# Reading a nanobody's interface with a uridine kinase family protein

The starting design is a nanobody set against a uridine kinase family protein from Brevundimonas.

Target: MTSGAVSVAGLVADVSAIRVGDRPVIVGIDGRSGVGKSTLARAIAAQTAATVIGGDDFFAGGTTLVDAPPEHLADLCIDRQKLLRVLEDLRSGRTAAWRAFDWEAFDGRLEVALTQAAPADVIIVEGVYSCHPDLRPVLDLRVLAKVAPDVREDRLKAREGEIGPWDRQWHAAEDWYFATLAPDTAFDRVVDTTDEYRL

Starting nanobody: QVQLVESGGGLVQAGGSLRLSCAASRSDVDLPEMGWYRQAPGKQRELVADIFKNGNTYYADSVKGRFTIARDNAKNTAYLQMNSLKPEDTAVYYCNANLGPFGGKELWGQGTQVTVSS

Predicted structure:
């Protein structure tokens, strides 16, 4: 009984079994906002000494409402070329560096300081769109984190209070993406994190 | 750069109490979620308590009834009242928060040691 309930230990075992020669194993952890991707990534990293790349650093969706259909918003949301360059550097054993989106300023700018990541035997990239088709060729393991829809909805309402049009545009983009470009069948593992979030 | 600063850790006898505080360095940023995780040596970091901007709270089963989380949204400060402490509560306690909508940037404090002696 393992088809829908993959444990952290099981994922660590999967990562350890991957043979790629002398380069890092690269793991993508994708999932809708609010499903615990970061927590899952940290749990795996604690046992694999992985370098973790947060996909939100690469946000490029702007800070205002964009009048566009969900598929355009999904394409816009993350600077995938920048993320791909970071992953290629790490895959080659080089230190990666980038200017992350400045969530503190929240006016479209990037942080002045460079963020750096050292190579490691395991690299984890976690975030919405982290297993986008453009990124898949560099991934060795593709993981989808999910929670029950009602649990996710409750968590989002608790975090945000009210869900406005800016939030809804990105939720719609996620809906489109996971329905079209990243269905469950596009992933090597699907992890149910509902119990971690039912607390 | 927003930083989370924990305080209130220390050494306490079993059955005692401690109150942890986590202050964000800026009060004018949006933190939809704040909380505490803990990590004992050789163990995975685990969620202890979480509090959302609307006041909703979540607790790990191991601390329910003993720990209470609260926050002051005006100060972006979270508090963890830990009562009836047990030796198994011994760990480094890390403040965690998300900056911006959708949990856009996850923030971690440096950690504060809590040691509960028999």
């Amino acid at each position: 009984m393992t088809s829908g309930a993959v444990s952290v230990a099981g994922l660590v075992a999967d990562v350890s079994a991957i043979r790629v020669g002398d380069r890092p194993v690269i793991v993508g952890i994708d999932g809708r906002s609010g499903v615990g991707k970061s927590t899952l990534a940290r749990a795996i990293a604690a046992q694999t000494a992985a370098t973790v790349i947060g996909g939100d650093d690469f946000f490029a969706g702007g800070t205002t409402l964009v009048d566009a259909p969900p598929e355009h918003l999904a394409d816009l949301c993350i600077d995938r070329q920048k993320l791909l360059r970071v992953l290629e550097d790490l895959r080659s054993g080089r230190t990666a560096a980038w200017r992350a989106f400045d969530w503190e300023a929240f006016d479209g700018r990037l942080e002045v300081a460079l963020t750096q990541a050292a190579p490691a035997d395991v690299i984890i990239v976690e975030g919405v769109y982290s297993c986008h088709p453009d990124l898949r060729p560099v991934l060795d393991l593709r993981v989808l984190a999910k929670v029950a829809p009602d649990v996710r909805e409750d968590r989002l309402k608790a975090r945000e209070g009210e869900i406005g049009p800016w939030d809804r545009q990105w939720h719609a983009a996620e809906d489109w993406y996971f329905a079209t470009l990243a269905p469950d069948t596009a992933f090597d593992r699907v992890v149910d994190t509902t119990d971690e979030y039912r607390l | 750069q927003v930083q989370l600063v924990e305080s209130g850790g220390g050494l306490v006898q079993a059955g005692g109490s401690l109150r942890l505080s986590c202050a964000a360095s800026r009060s004018d940023v949006d933190l939809p979620e704040m909380g505490w995780y803990r990590q004992a040596p050789g163990k995975q970091r685990e969620l202890v308590a979480d509090i959302f901007k609307n006041g909703n709270t979540y607790y790990a089963d191991s601390v329910k009834g003993r720990f209470t989380i609260a926050r002051d949204n005006a100060k972006n400060t979270a508090y963890l009242q830990m009562n009836s402490l047990k030796p198994e509560d011994t760990a480094v306690y890390y403040c965690n928060a998300n900056l911006g909508p959708f949990g856009g940037k996850e923030l971690w404090g440096q950690g504060t040691q809590v040691t509960v002696s028999s």

Residues are numbered sequentially along each chain, without an antibody numbering scheme. All structures and binding effects here are computed, and none has been measured.

The binder's CDR1 and CDR2 sit against a target stretch containing R155, A158 and R159. Its CDR3 reaches the target's aromatic W103, F106, W166 and W170, while further salt bridges form with target R42, E104 and E111. Each mutation is made in the binder, on the best design so far, and is compared with that design.

## Trial 1

In CDR2, F52 rests against target R155, A158 and R159. After F to N at position 52, does the binder bind more or less avidly?

Less avidly, the prediction suggests. No reliable pose emerges, so new contacts are unknown. A small polar amide probably cannot replace the broad ring lying along the arginine side chains.

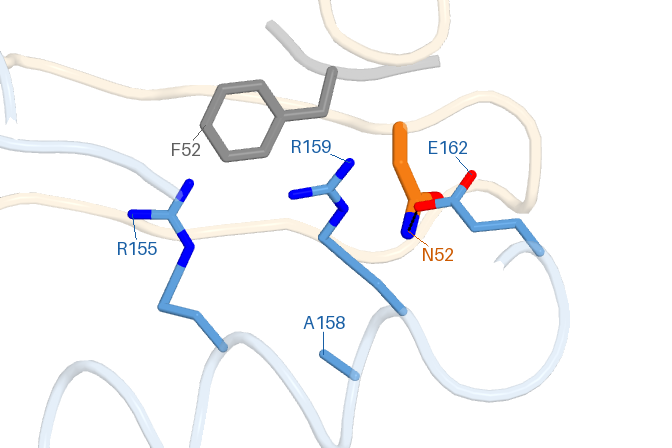
F to N at position 52 near target R155, A158 and R159, with the old side chain gray, the new one orange and target residues blue. Each close-up shows one of several predicted models, with close polar atoms joined by dashes; the description keeps to bonds found in a majority of the models.

## Trial 2

In CDR1, E33 forms salt bridges with target R155 and R159. Does E to R at position 33 raise, lower or preserve binding?

It lowers predicted binding sharply, and the complex cannot be modelled with confidence. Reversing the charge likely turns attraction to both arginines into repulsion.

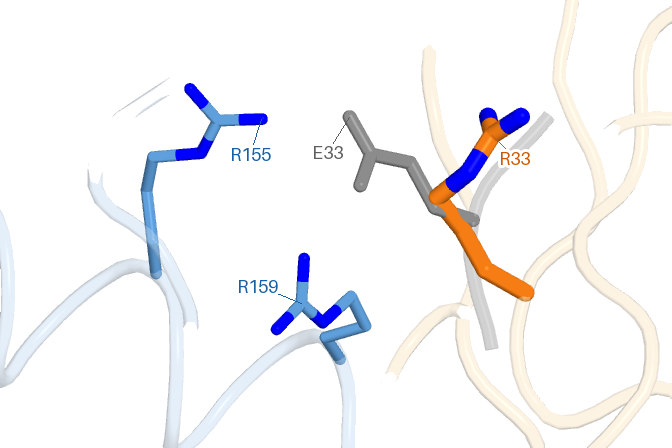
E to R at position 33, with target R155 and R159.

## Trial 3

In CDR3, N98 only grazes target R159. Does N to L at position 98 leave affinity intact?

No, predicted affinity actually increases, and L98 is carried forward. Leucine also just brushes R159, while binder Y37 gains a hydrogen bond to target R198. The local contacts do not explain the gain, which may come from how the loop settles.

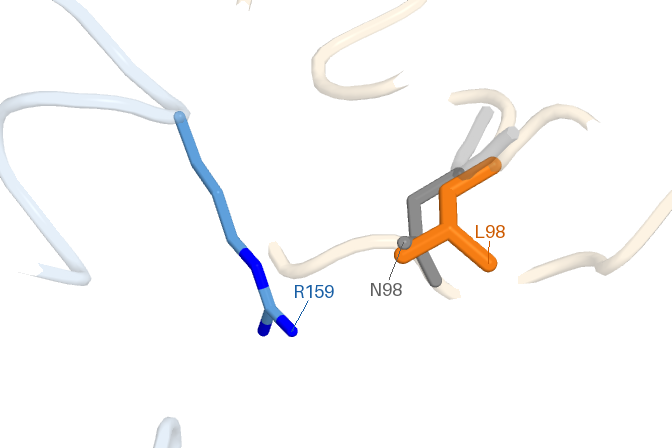
N to L at position 98, with target R159.

## Trial 4

The binder's G104, in CDR3, lies just within reach of target D56 and W103. With G to F at position 104, is binding tightened or loosened?

Loosened, by the look of the model. The ring packs against target D56, W103 and W170, and binder L47 meets target L199. However, binder E33 and Y37 lose their salt bridge and hydrogen bond to target R198. Fitting a side chain here may disturb the wider interface.

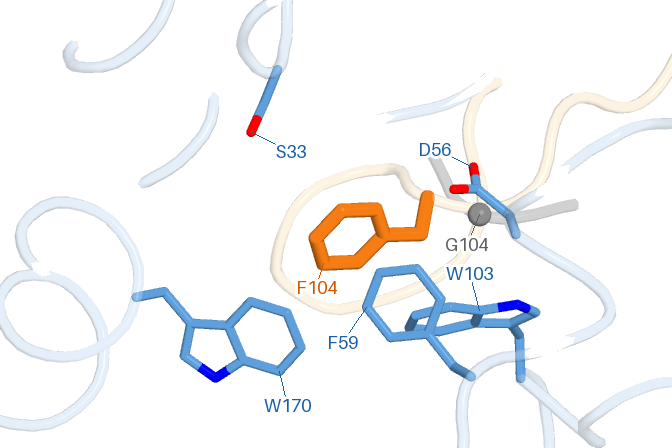
G to F at position 104, with target D56, W103 and W170.

## Trial 5

Binder G104 is still in place, skimming target D56 and W103. What is the expected effect of G to P at position 104?

It is expected to diminish binding. Proline leans on target W103, but binder K105 loses its salt bridge to target E111. The loop may need a backbone shape that glycine allows and proline restricts.

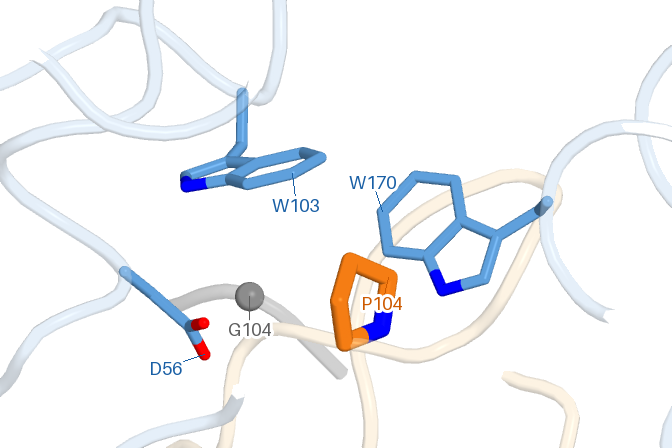
G to P at position 104, with target D56, W103 and W170.

## Trial 6

The same glycine makes only faint contact with target D56 and W103. After G to T at position 104, is binding more or less avid?

Much less avid in the prediction, with no dependable pose. Aromatic, cyclic and branched replacements all fare worse, suggesting that glycine's small size or backbone freedom matters here.

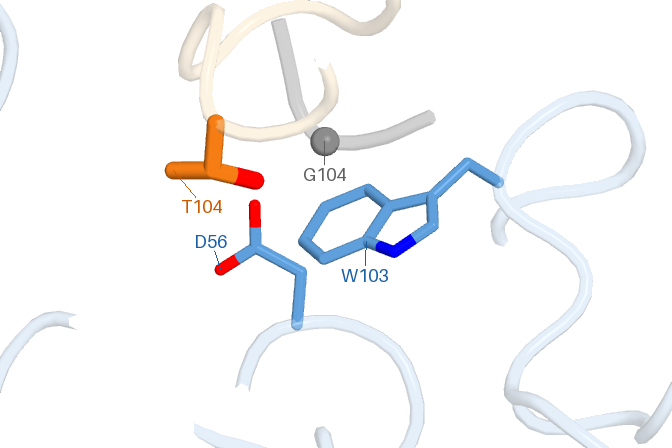
G to T at position 104, with target D56 and W103.

## Trial 7

In CDR3, F102 nestles against target W103, W166 and W170, and its backbone hydrogen-bonds to target E160. Does F to Y at position 102 raise, lower or preserve binding?

It lowers computed binding greatly and leaves the pose uncertain. Tyrosine adds only a hydroxyl, so this tryptophan-lined site may lack the room or a polar partner for it.

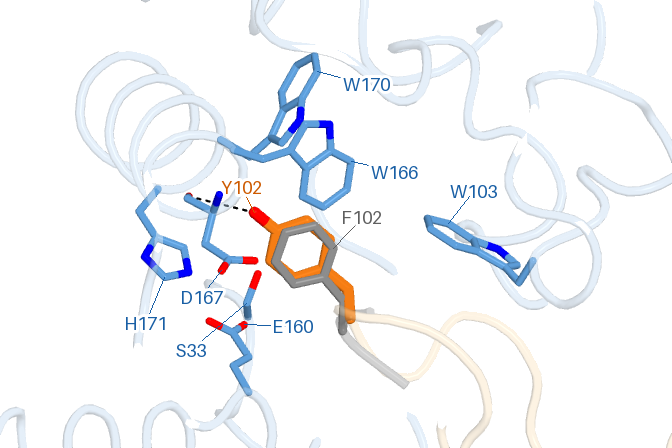
F to Y at position 102, with target W103, E160, W166 and W170.

## Trial 8

Binder F52 still lies along target R155, A158 and R159. Does F to Y at position 52 leave affinity intact?

Yes, predicted affinity is about the same, and the best design so far keeps F52. Tyrosine retains these contacts and adds packing and a hydrogen bond with target Y197. Binder E33, Y37 and D50 lose their polar links to target R198, which may offset that addition.

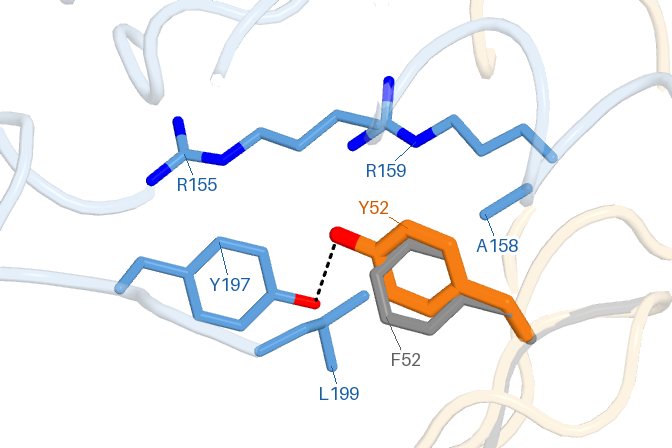
F to Y at position 52, with target R155, A158, R159 and Y197.

## Trial 9

Binder F102 contacts target W103, W166 and W170, with a backbone bond to E160. With F to P at position 102, is binding tightened or loosened?

Loosened, according to the model, and the pose shifts. Proline touches target E160, W166, D167 and W170 and makes a backbone hydrogen bond to W166, but no longer reaches W103. Contacts elsewhere rearrange, with links to target R198 lost. Its small ring probably fills the aromatic site less well.

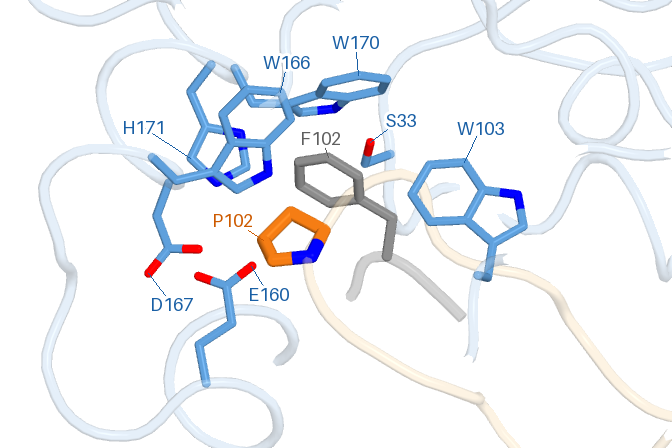
F to P at position 102, with target W103, E160, W166, D167 and W170.

## Trial 10

In CDR1, D30 sits near target E160, which is also negative. What is the expected effect of D to E at position 30?

Binding is expected to weaken. The longer glutamate makes no lasting target contact, and binder R26 gains packing against target E104. The like charges separate without benefit, so the contacts leave this result unexplained.

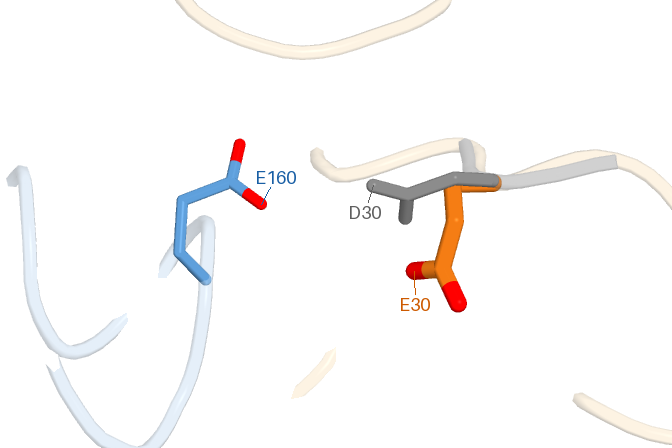
D to E at position 30, with target E160.

## Trial 11

In CDR3, L99 presses against target W103 and E104. After L to Y at position 99, does the binder bind more or less avidly?

Far less avidly, the computation indicates, and it yields no trustworthy pose. A long, rigid ring may not fit the space that leucine occupies.

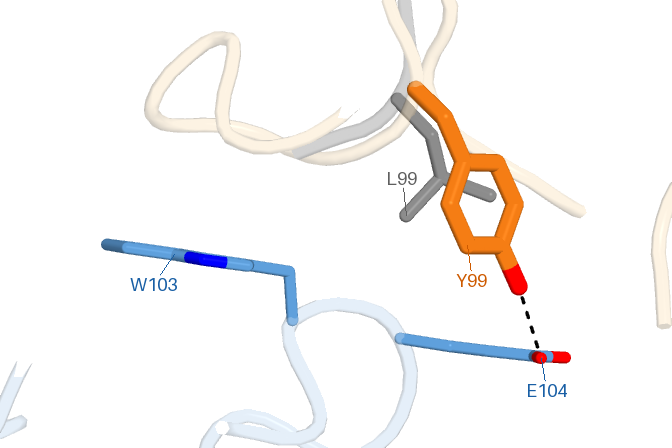
L to Y at position 99, with target W103 and E104.

## Trial 12

In CDR2, N54 touches target A158, and their backbones share a hydrogen bond. Does N to D at position 54 raise, lower or preserve binding?

It lowers predicted binding. Both contacts survive, and binder W108 gains packing on target R42, so no lost contact accounts for the drop. Perhaps a negative charge is unwelcome near the end of the target's helix, where backbone carbonyls point outward.

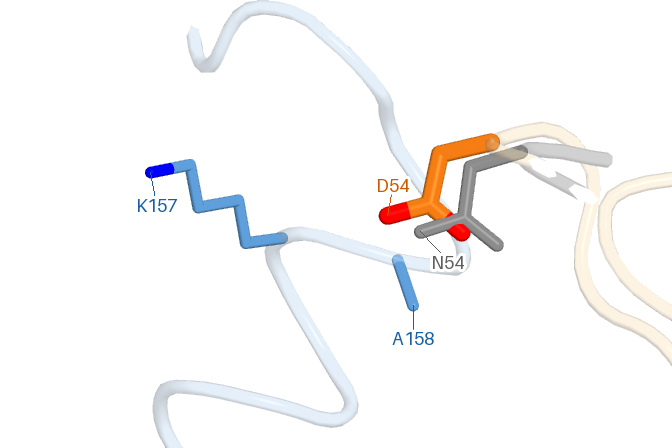
N to D at position 54, with target K157 and A158.

## Trial 13

Binder F52 covers target R155, A158 and R159. Does F to H at position 52 leave affinity intact?

No, predicted affinity drops steeply, and no convincing pose is found. Histidine is aromatic but smaller and more polar. Taken with asparagine and tyrosine, it suggests that this surface suits a six-membered carbon ring.

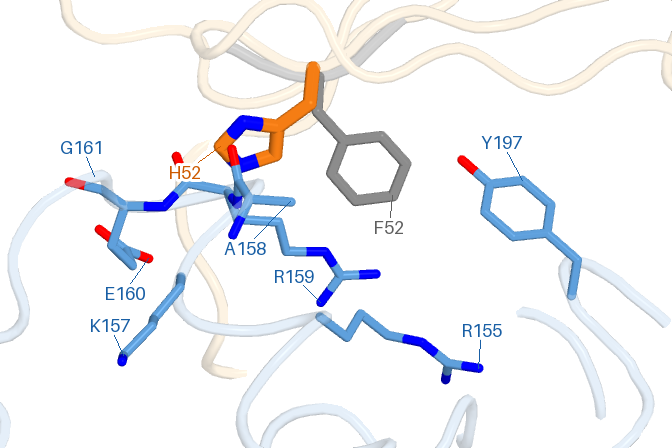
F to H at position 52, overlaid on the earlier design's pose, with target R155, A158 and R159.

## Trial 14

The binder's G103, in CDR3, makes glancing contact with target D56 and E160. With G to E at position 103, is binding tightened or loosened?

Tightened, by the look of the model, so E103 joins L98 in the best design so far. Glutamate packs against target S33 and D56 and hydrogen-bonds to the backbone of target G34. Binder L98 now packs on target R159, and binder F102 on target F59. Backbone amides suit a carboxylate, and these gains apparently outweigh the like charge of nearby D56.

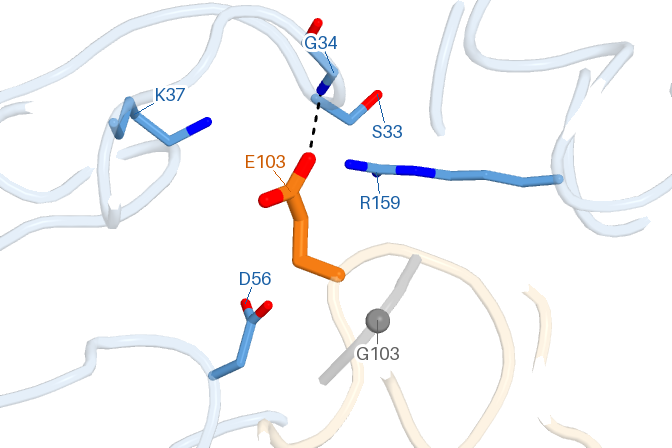
G to E at position 103, with target S33, G34, K37 and D56.

## Trial 15

Binder Y58, in CDR2, rests on target Y197. What is the expected effect of Y to L at position 58?

It is expected to enhance binding, and L58 is kept. Leucine sits against target L199 instead. A compact nonpolar contact between leucines may fit the target's chain end better than the larger ring does.

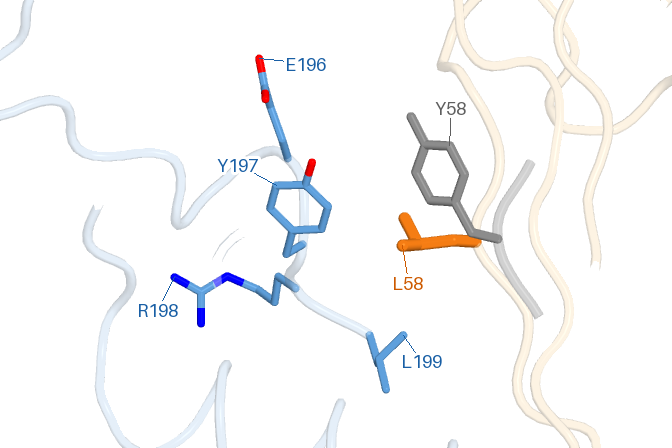
Y to L at position 58, with target Y197 and L199.

## Trial 16

In CDR1, P32 lies against target R159 and E160. After P to L at position 32, does the binder bind more or less avidly?

Less avidly, as modelled. Leucine keeps R159 but loses E160. Although some packing appears elsewhere, binder F102 parts from target F59 and C77, and binder E103 stops packing on target D56. Proline's rigidity may help hold the loops in position.

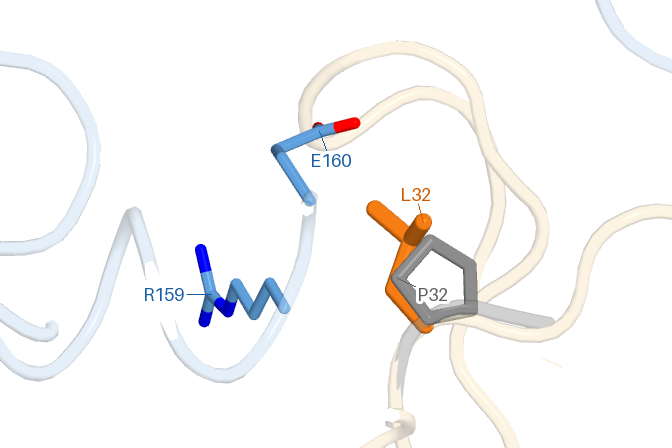
P to L at position 32, with target R159 and E160.

## What this target wants from a binder

The best design overall carries N to L at position 98, G to E at position 103 and Y to L at position 58. Its predicted binding is far better than the starting design's, and its interface is modelled with confidence.

Final nanobody: QVQLVESGGGLVQAGGSLRLSCAASRSDVDLPEMGWYRQAPGKQRELVADIFKNGNTLYADSVKGRFTIARDNAKNTAYLQMNSLKPEDTAVYYCNALLGPFEGKELWGQGTQVTVSS

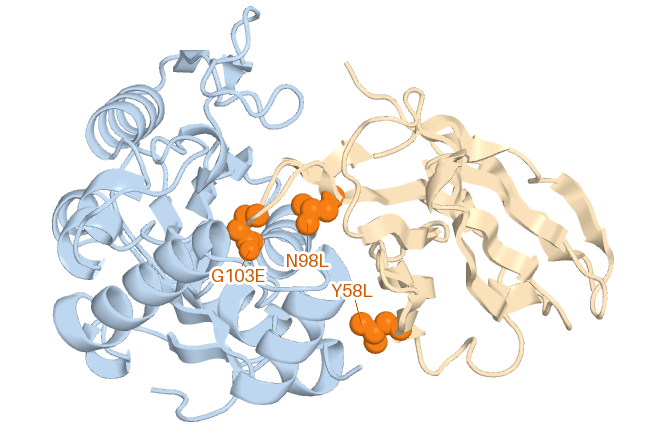
The final complex, with the target pale blue, the binder pale orange and side chains that differ from the start as orange spheres.

Around target R155, A158 and R159, the predictions favor an acidic binder residue at 33, proline at 32, neutral asparagine at 54 and a large aromatic ring at 52, either phenylalanine or tyrosine. They also favor leucine at 58, against target L199, and aspartate over glutamate at 30.

In CDR3, they favor phenylalanine at 102 among target F59, W103, W166 and W170, with leucines at 98 and 99. Binder position 103 suits glutamate, which reaches the target's G34 backbone and, in the final model, forms a salt bridge with target K37. Its neighbor at 104 does best as glycine. Binder P101 and the salt bridges from binder R26, K53, K105 and E106 complete much of the interface, though no trial tests them.

The predictions argue against a positive charge at 33, smaller polar residues at 52, tyrosine at 99 or 102, proline at 102 and added bulk at 104. A mutation that adds local contacts can still fare worse, so the models favor judging each one across the whole interface.